# Side-chain changes in a minibinder against a bactofilin

The target, a bactofilin family protein from Enterobacteriaceae, or possibly one domain of it: MFPKGRKNENASAITIISKSVSFIGDISSSEKIIIHGEINGNISANNGVVFIDKGGVVNGSVLCEKLILNGELHGECCCSVLDVYENGFLQGDVSYRELEIRNGGCITGVVNKITDEIQNNISELEKRRDKQKNET

The starting binder, 89 residues long: SNYPLWLTWFLQKIIRAVEQGDQAALMRFLNMALKLLRNMLAELREEIKNNPEVKKLWRQGVQMLKVGYEIAGDSSKDKELAEFEAVAQ

Backbone model:
């Protein structure tokens, strides 16, 4: 039993994907998601915790406040806190602010610590749009 | 809520998709970021109107989407994005 459950006005329930589930599609939640089965798609848990437990597999992108990884993630993640447990395996791009990898956990791929450069990146995108317009 | 973190991440992914000429990735990240802003509006509408830091971030997110969809050649979201922009007026 995991200690979590902020309830009421804007609270969401805990979502549990059982080990017998194989889901294709995107999942959006505002709180906690616990994954024991297989998900092929993108997971967004605003302000929430995604827990991929032993036996769980996610193929796709995960955005959340905290990712607890004790199963497999193949693809990408962006989270404030990444906590990789002993059975955790992450293959792909990782973007984080805080990272902990426990003995036995594994990350293979590109690991990036996120910096706050929003305005510079917006200006870069605008320059590319303007360049495209001038070439057409 | 970690909207600045997620916006930073989307911007990086969108810029990379544009650099690589990867239209499918560009559309995928734009559509994911649009869902993020819809969630932000549902959660923080009053803060977008009244909190300078939240308002600035909102405007940045809207600008990212406007420019990104324009680069992608997809005008189907133009009306929604104009409405998003008006929220911060």
């Amino acid at each position: 039993m995991f200690p979590k459950g902020r309830k009421n006005e804007n609270a969401s329930a805990i979502t549990i994907i059982s080990k017998s589930v194989s889901f294709i599609g995107d999942i959006s939640s505002s709180e906690k998601i616990i994954i024991h089965g297989e998900i092929n798609g993108n997971i967004s848990a605003n302000n929430g915790v995604v827990f991929i437990d032993k036996g769980g597999v996610v193929n796709g992108s995960v955005l959340c406040e905290k990712l607890i990884l004790n199963g497999e993630l193949h693809g990408e993640c962006c989270c404030s806190v990444l906590d990789v447990y002993e059975n955790g395996f992450l293959q792909g791009d990782v973007s984080y602010r805080e990272l902990e990898i426990r003995n036995g956990g594994c990350i293979t791929g590109v690991v990036n610590k996120i910096t706050d450069e929003i305005q510079n990146n917006i200006s870069e995108l605008e320059k590319r749009r303007d360049k495209q317009k001038n070439e057409t | 809520s970690n909207y600045p973190l997620w916006l930073t991440w989307f911007l990086q992914k969108i810029i990379r998709a544009v650099e690589q000429g990867d239209q499918a990735a560009l559309m995928r990240f734009l559509n994911m970021a649009l869902k993020l802003l819809r969630n932000m509006l549902a959660e923080l509408r009053e803060e977008i109107k009244n909190n300078p830091e939240v308002k600035k971030l909102w405007r940045q997110g809207v600008q990212m989407l406007k420019v990104g969809y324009e680069i992608a050649g997809d005008s189907s979201k133009d009306k929604e994005l104009a409405e998003f922009e008006a929220v911060a007026q």

The site had two parts. Strands and loops of the target presented Leu63, Cys64, Cys78 and Ile114, bordered by Glu76, Asp93 and Arg97. A target helix offered Ile118, Ile122 and Leu125, followed by the basic Arg128, Arg129 and Lys133. The binder's first helix spanned both parts, its second met the strands and loops, and its third lay against the target helix.

All structures and binding effects here were computed rather than measured, and they may be mistaken. Each mutant was made from the baseline, the best binder up to that point, and compared with it.

## Leu5 to Val, Thr8 to Phe

The predicted affinity with valine in place of Leu5 and phenylalanine in place of Thr8 fell far below the baseline's. Leu5 had rested against target Cys78, Cys79, Ser80, Arg97 and Ile114, and Thr8 against Ile114. The mutant could not be placed reliably on the target, so neither change could be singled out.

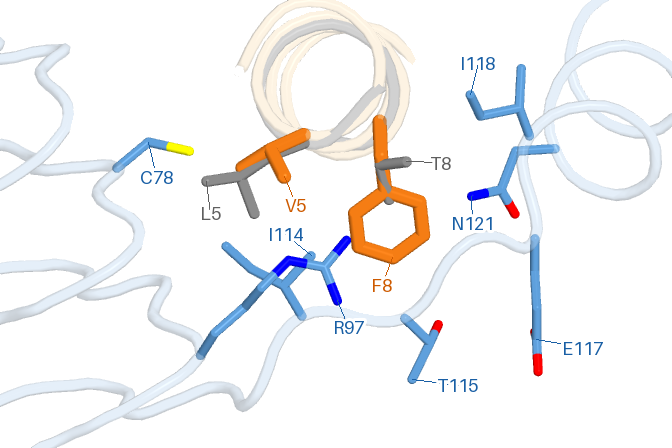
Valine in place of Leu5 and phenylalanine in place of Thr8, with old side chains gray, new ones orange, and target residues including Cys78, Arg97 and Ile114 blue. These views use one predicted model apiece and draw its polar contacts as dashes; the discussion ignores those that don't recur across predictions.

## Glu19 to Phe, Ile71 to Gln

The mutant with phenylalanine in place of Glu19 and glutamine in place of Ile71 was expected to bind less avidly than the baseline. Phe19 touched target Arg128 but could not keep the salt bridge, while Gln71 gave up packing against target Leu125 and Arg129. Either loss could have mattered.

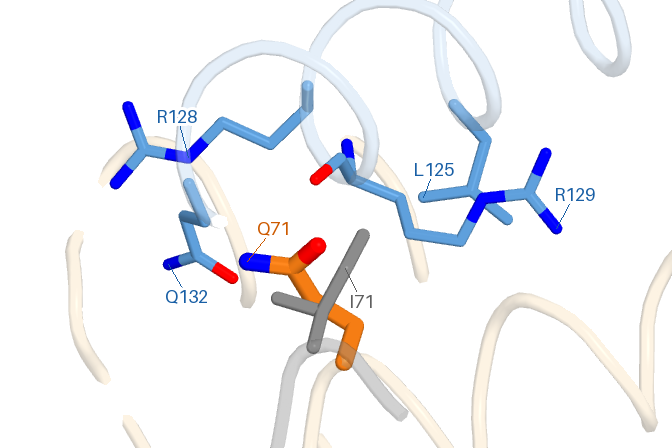
Glutamine in place of Ile71, with target Leu125, Arg128, Arg129 and Gln132.

## Val18 to Leu

With leucine in place of Val18, the binder was a predicted hit comparable to the baseline. Both side chains lay against target Arg128. Binder Trp9 gained target Ile114, but binder Ile14 and Ile15 lost target Leu125. Valine stayed.

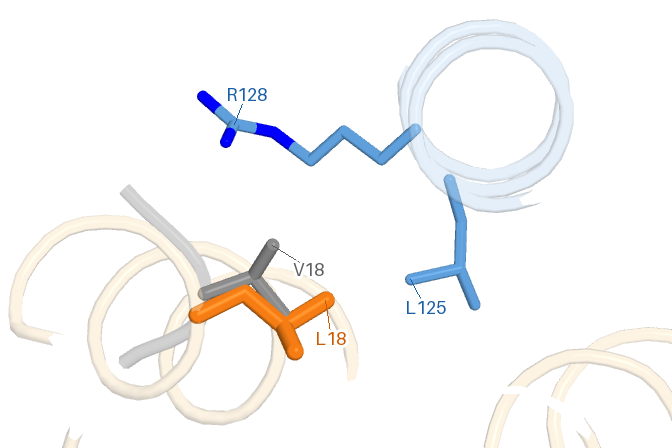
Leucine in place of Val18, with target Leu125 and Arg128.

## Leu11 to Asp, Ile14 to Lys

According to the model, aspartate in place of Leu11 and lysine in place of Ile14 likely diminished binding greatly. The original pair had covered target Ile118, Asn121, Ile122 and Leu125. No dependable complex emerged, plausibly because charged groups are costly to bury against such a largely nonpolar surface.

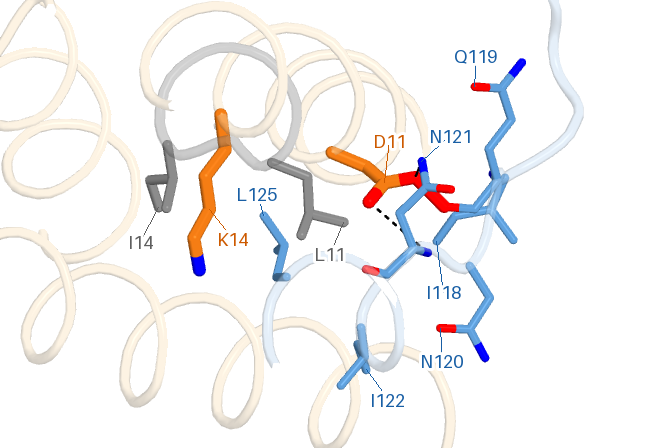
Aspartate in place of Leu11 and lysine in place of Ile14, with target Ile118, Asn121, Ile122 and Leu125.

## Leu5 to Glu

Glutamate in place of Leu5 was classed as affinity-reducing in the prediction. Glu5 formed a salt bridge with target Arg97 and still touched Ile114, but left Cys78, Cys79 and Ser80. The new charge pair apparently did not repay the lost packing.

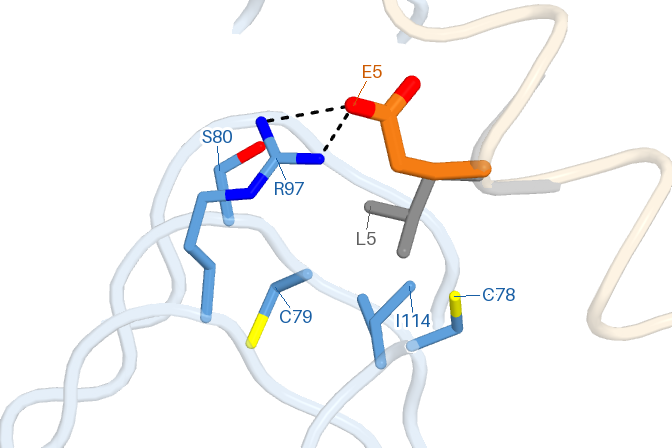
Glutamate in place of Leu5, with target Cys78, Cys79, Ser80, Arg97 and Ile114.

## Leu5 to Ala, Glu70 to Asn

The computed affinity with alanine in place of Leu5 and asparagine in place of Glu70 trailed the baseline's. Ala5 only grazed the patch that leucine had filled, and neutral Asn70 lost the salt bridges to target Arg129 and Lys133. The two costs could not be separated.

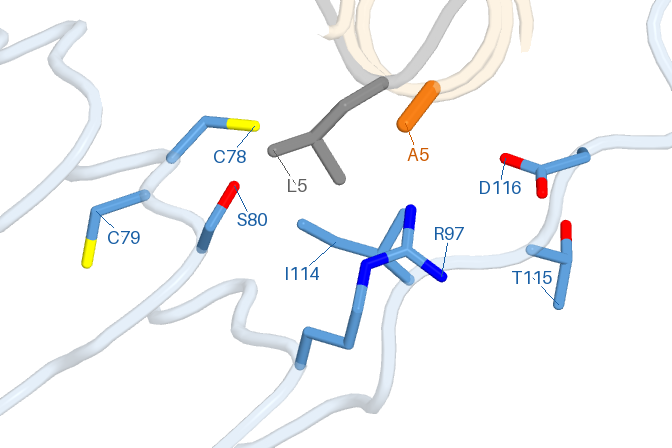
Alanine in place of Leu5, with target Cys78, Arg97 and Ile114.

## Trp6 to Phe

The mutant with phenylalanine in place of Trp6 was predicted to bind more avidly, and it replaced the starting design as the baseline. Phe6 kept target Asn46, Leu63 and Cys64 and added Cys78. Binder Asn2 also gained hydrogen bonds to target Asn46, and binder Tyr3 met target Phe2. The smaller ring may have let this end of the helix settle more closely.

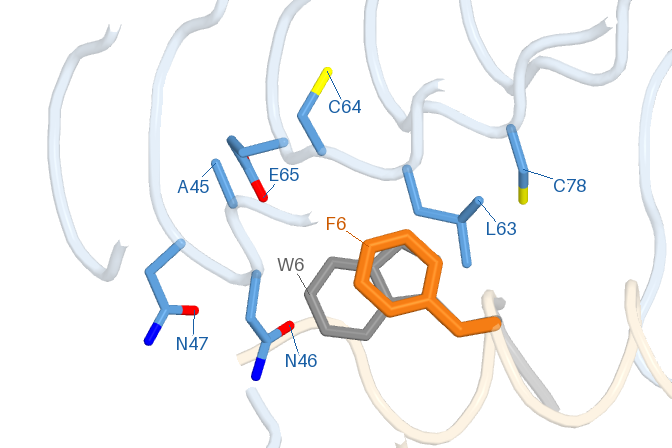
Phenylalanine in place of Trp6, with target Asn46, Leu63, Cys64 and Cys78.

## Lys13 to Glu, Glu70 to Arg

With glutamate in place of Lys13 and arginine in place of Glu70, the binder was modelled as a far weaker hit. Position 13 went from pairing with target Asp93 to facing it with the same charge. Arg70 lost the bridges to target Arg129 and Lys133. Both reversals opposed the target's local charge, a likely reason for the drop.

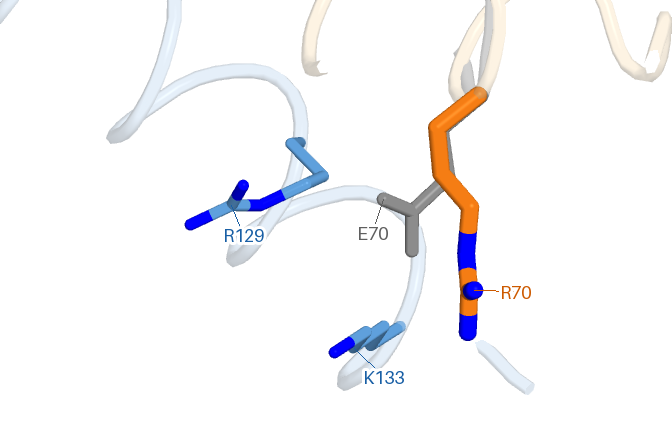
Arginine in place of Glu70, with target Arg129 and Lys133.

## Ala42 to Val, Glu70 to Asp

The model suggested that valine in place of Ala42 and aspartate in place of Glu70 had little effect on binding. Binder position 42 made no lasting target contact in either form. Asp70 lost the bridge to target Arg129 but kept the one to Lys133, which may have sufficed. Neither change was kept.

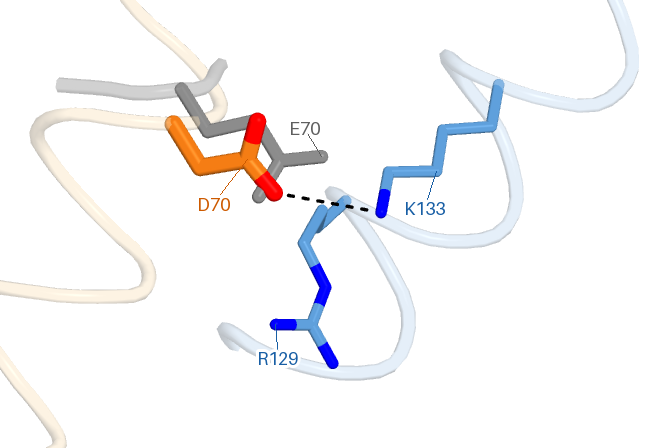
Aspartate in place of Glu70, with target Arg129 and Lys133.

## Glu19 to Asp

Aspartate in place of Glu19 was predicted to be affinity-enhancing and entered the baseline. Glu19 had paired with target Arg128 while sitting close to the like-charged Glu124. Aspartate, one methylene shorter, kept the bridge without that close approach. Relief of repulsion probably outweighed the packing lost against target Arg128 and between binder Ile15 and target Glu124.

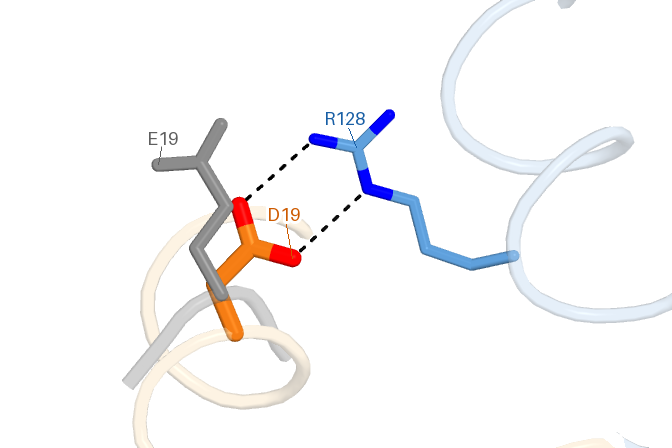
Aspartate in place of Glu19, with target Arg128.

## Thr8 to Asn, Leu11 to Ala

The modelled affinity with asparagine in place of Thr8 and alanine in place of Leu11 roughly equalled the baseline's. Ala11 lost target Ile118, Ile122 and Leu125, retaining only Asn121. Where Thr8 had made glancing contact, Asn8 hydrogen-bonded to target Asn121 and the backbone of Thr115 and Ile118, perhaps compensating. The baseline stood.

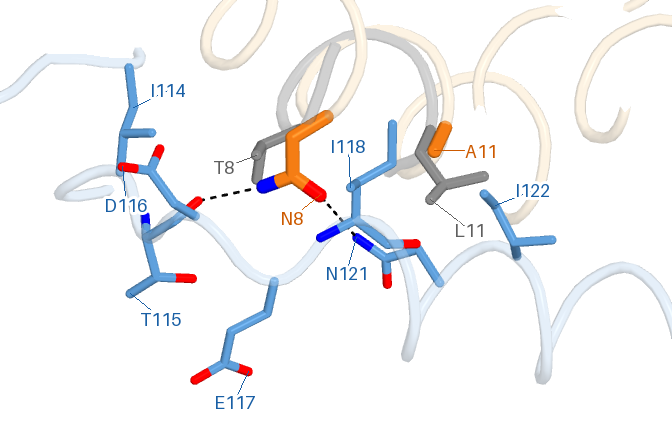
Asparagine in place of Thr8 and alanine in place of Leu11, with target Thr115, Ile118, Asn121 and Ile122.

## Leu11 to Asp, Glu70 to Asp

The mutant with aspartate in place of both Leu11 and Glu70 was expected to bind less avidly. Asp11 hydrogen-bonded to target Asn121 but abandoned Ile118, Ile122 and Leu125. Asp70 kept both salt bridges and had been tolerated earlier, making position 11 the likelier cause.

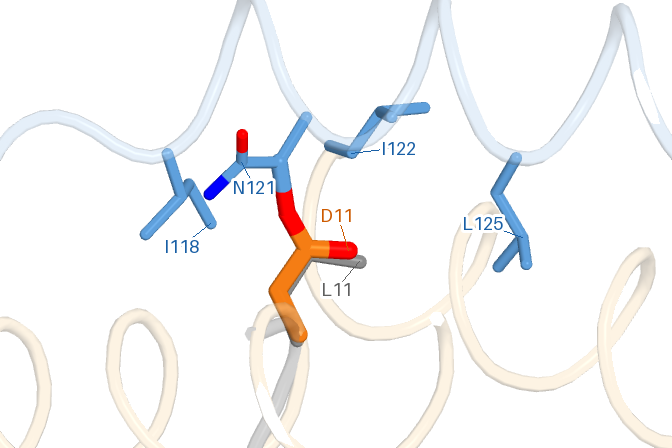
Aspartate in place of Leu11, with target Ile118, Asn121, Ile122 and Leu125.

## Leu5 to Met, Leu7 to Ile

With methionine in place of Leu5 and isoleucine in place of Leu7, the binder was a stronger predicted hit, and both changes were carried forward. Flexible, nonpolar Met5 covered the same target residues as leucine had. Ile7 settled against target Ile118, which Leu7 had only brushed, although binder Leu11 lost target Leu125. A better fit at either position could explain the gain.

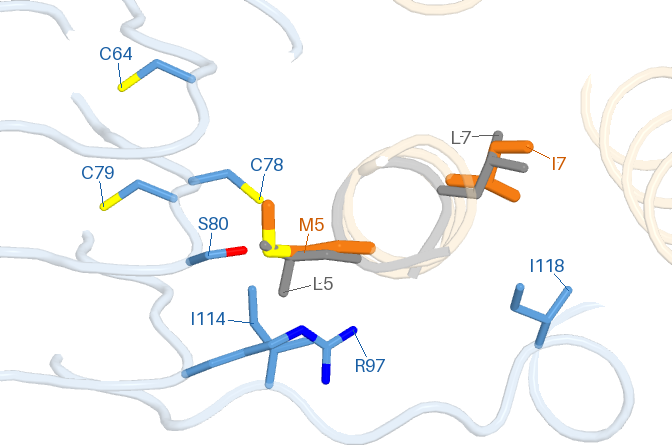
Methionine in place of Leu5 and isoleucine in place of Leu7, with target Cys78, Arg97, Ile114 and Ile118.

## Met5 to Glu, Glu70 to Gln

In the model, glutamate in place of Met5 and glutamine in place of Glu70 sharply diminished binding. Glu5 again traded target Cys78, Cys79 and Ser80 for a bridge to Arg97. Gln70 hydrogen-bonded to target Arg129 but lost both salt bridges, possibly compounding the damage.

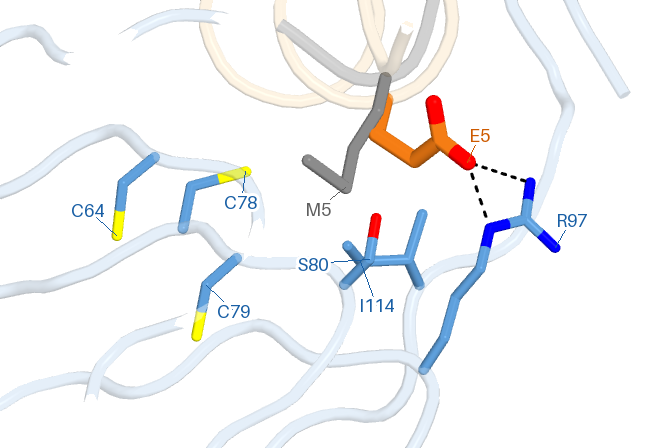
Glutamate in place of Met5, with target Cys78, Cys79, Ser80 and Arg97.

## Val18 to Ile, Phe29 to Tyr

Isoleucine in place of Val18 and tyrosine in place of Phe29 were together computed to be affinity-enhancing, and both joined the baseline. Ile18 met target Arg128 as valine had. Phe29 had scarcely reached target Glu76, whereas Tyr29, with its added hydroxyl, lay against it and formed a hydrogen bond. Binder Lys13 also paired with that glutamate, though bridges from binder Arg16 to target Asp93 and binder Glu70 to target Arg129 disappeared. Tyrosine offered the clearer explanation but was never tried alone.

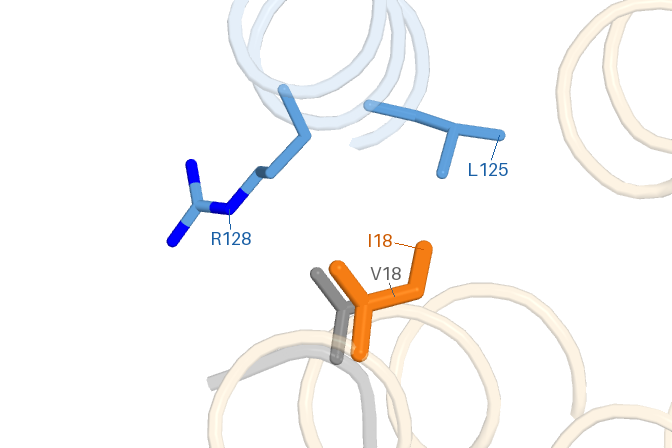
Isoleucine in place of Val18, with target Leu125 and Arg128.

## Trp9 to Ser, Glu70 to Gln

The predicted affinity with serine in place of Trp9 and glutamine in place of Glu70 lagged far behind the baseline's. The indole had spanned target Leu63, Glu76, Cys78 and Ile114; serine kept only Cys78 and added a hydrogen bond to Ser95. Binder Lys13 and Tyr29 lost their bonds to target Glu76, suggesting that the large ring had supported its neighbors. Gln70 also lost the bridge to target Lys133, so the cost may have been shared.

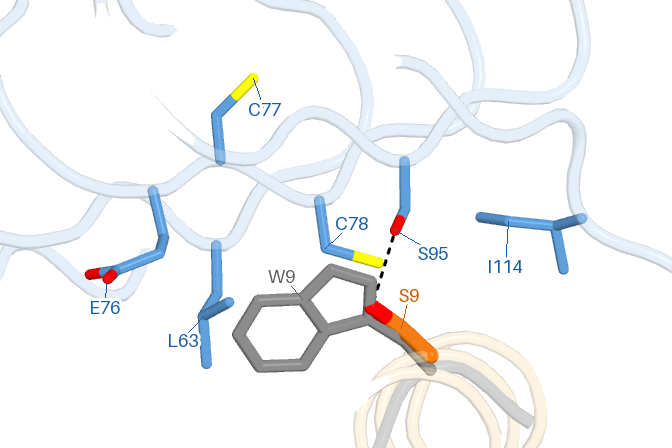
Serine in place of Trp9, with target Leu63, Glu76, Cys78, Ser95 and Ile114.

## Phe6 to His, Ile18 to Val

The mutant with histidine in place of Phe6 and valine in place of Ile18 was expected to bind about as well as the baseline. His6 preserved the ring contacts and hydrogen-bonded to target Asn46 and the Cys78 backbone, perhaps offsetting hydrogen bonds lost by binder Asn2 and Tyr3. Val18 still touched target Arg128. Neither change was retained.

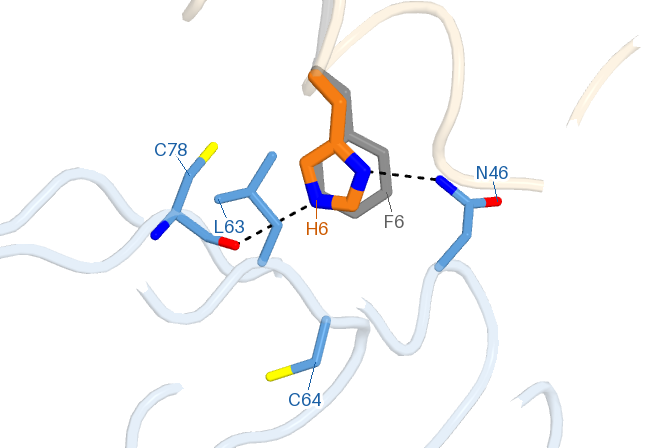
Histidine in place of Phe6, with target Asn46, Leu63, Cys64 and Cys78.

## Leu11 to Lys

With lysine in place of Leu11, the binder was a weaker predicted hit. Lys11 kept target Asn121 and Ile122 and hydrogen-bonded to the Asn121 backbone, but lost Ile118, as did binder Ile7. Binder Thr8 and Trp9 also left target Ile114. A positive charge, like the negative one before it, seemed ill suited to this surface.

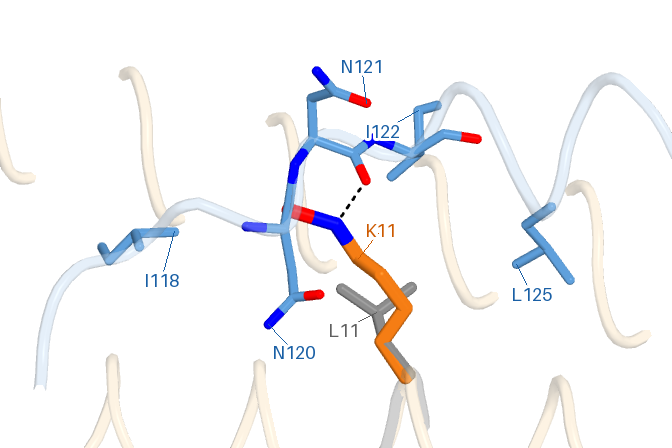
Lysine in place of Leu11, with target Ile118, Asn121 and Ile122.

## Gln12 to Lys

By the model's account, lysine in place of Gln12 likely left binding about the same. Glutamine had only skimmed target Asn121, and lysine skimmed Asn121 and Glu117 without forming a salt bridge. The position appeared peripheral, and glutamine stayed.

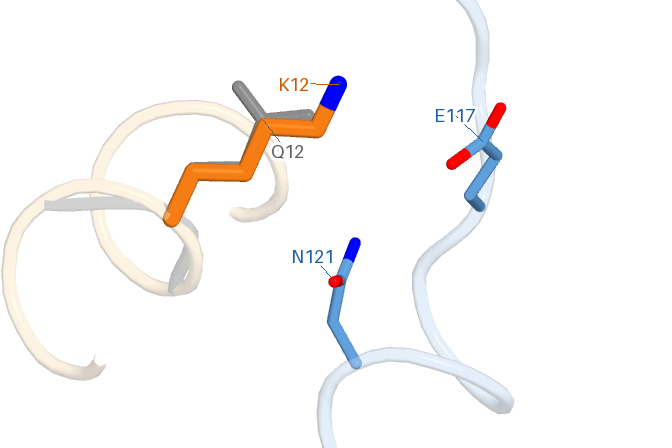
Lysine in place of Gln12, with target Glu117 and Asn121.

## The resulting binder and the target's preferences

The best design carried Met5, Phe6, Ile7, Ile18, Asp19 and Tyr29. Its interface was modelled with confidence, and it was predicted to bind far better than the starting design.

Its sequence: SNYPMFITWFLQKIIRAIDQGDQAALMRYLNMALKLLRNMLAELREEIKNNPEVKKLWRQGVQMLKVGYEIAGDSSKDKELAEFEAVAQ

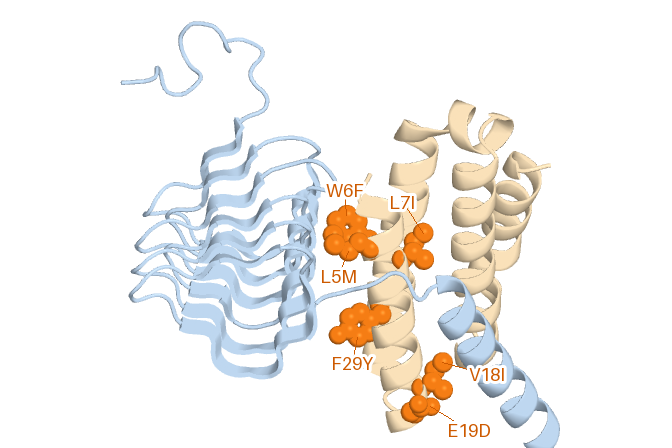
The whole final complex, with the target pale blue, the binder pale orange, and side chains that differ from the start as orange spheres.

Against the target's strands and loops, the predictions favored a long nonpolar side chain at binder position 5, a single ring at 6 and tryptophan at 9, together covering target Leu63, Cys78 and Ile114. Beside this patch, they favored binder Lys13 facing target Glu76 and Asp93, with binder Tyr29 donating a hydrogen bond to the glutamate.

Along the target helix, they favored aliphatic residues at binder positions 7, 11 and 71, although alanine at 11 was tolerated alongside asparagine at 8. Binder position 18 accepted valine, leucine or isoleucine. The basic end of the target helix suited acids: a short aspartate at binder position 19 for target Arg128, and glutamate or aspartate at 70 for target Arg129 and Lys133.

The clearest things to avoid, each predicted to weaken binding on its own, were glutamate at binder position 5 and lysine at 11. Paired changes also argued, less directly, against shrinking 5 or 9, placing aspartate at 11, reversing the charge at 13 or removing the acid at 70. Overall, the predictions favored keeping the nonpolar patches covered and matching the charges around them.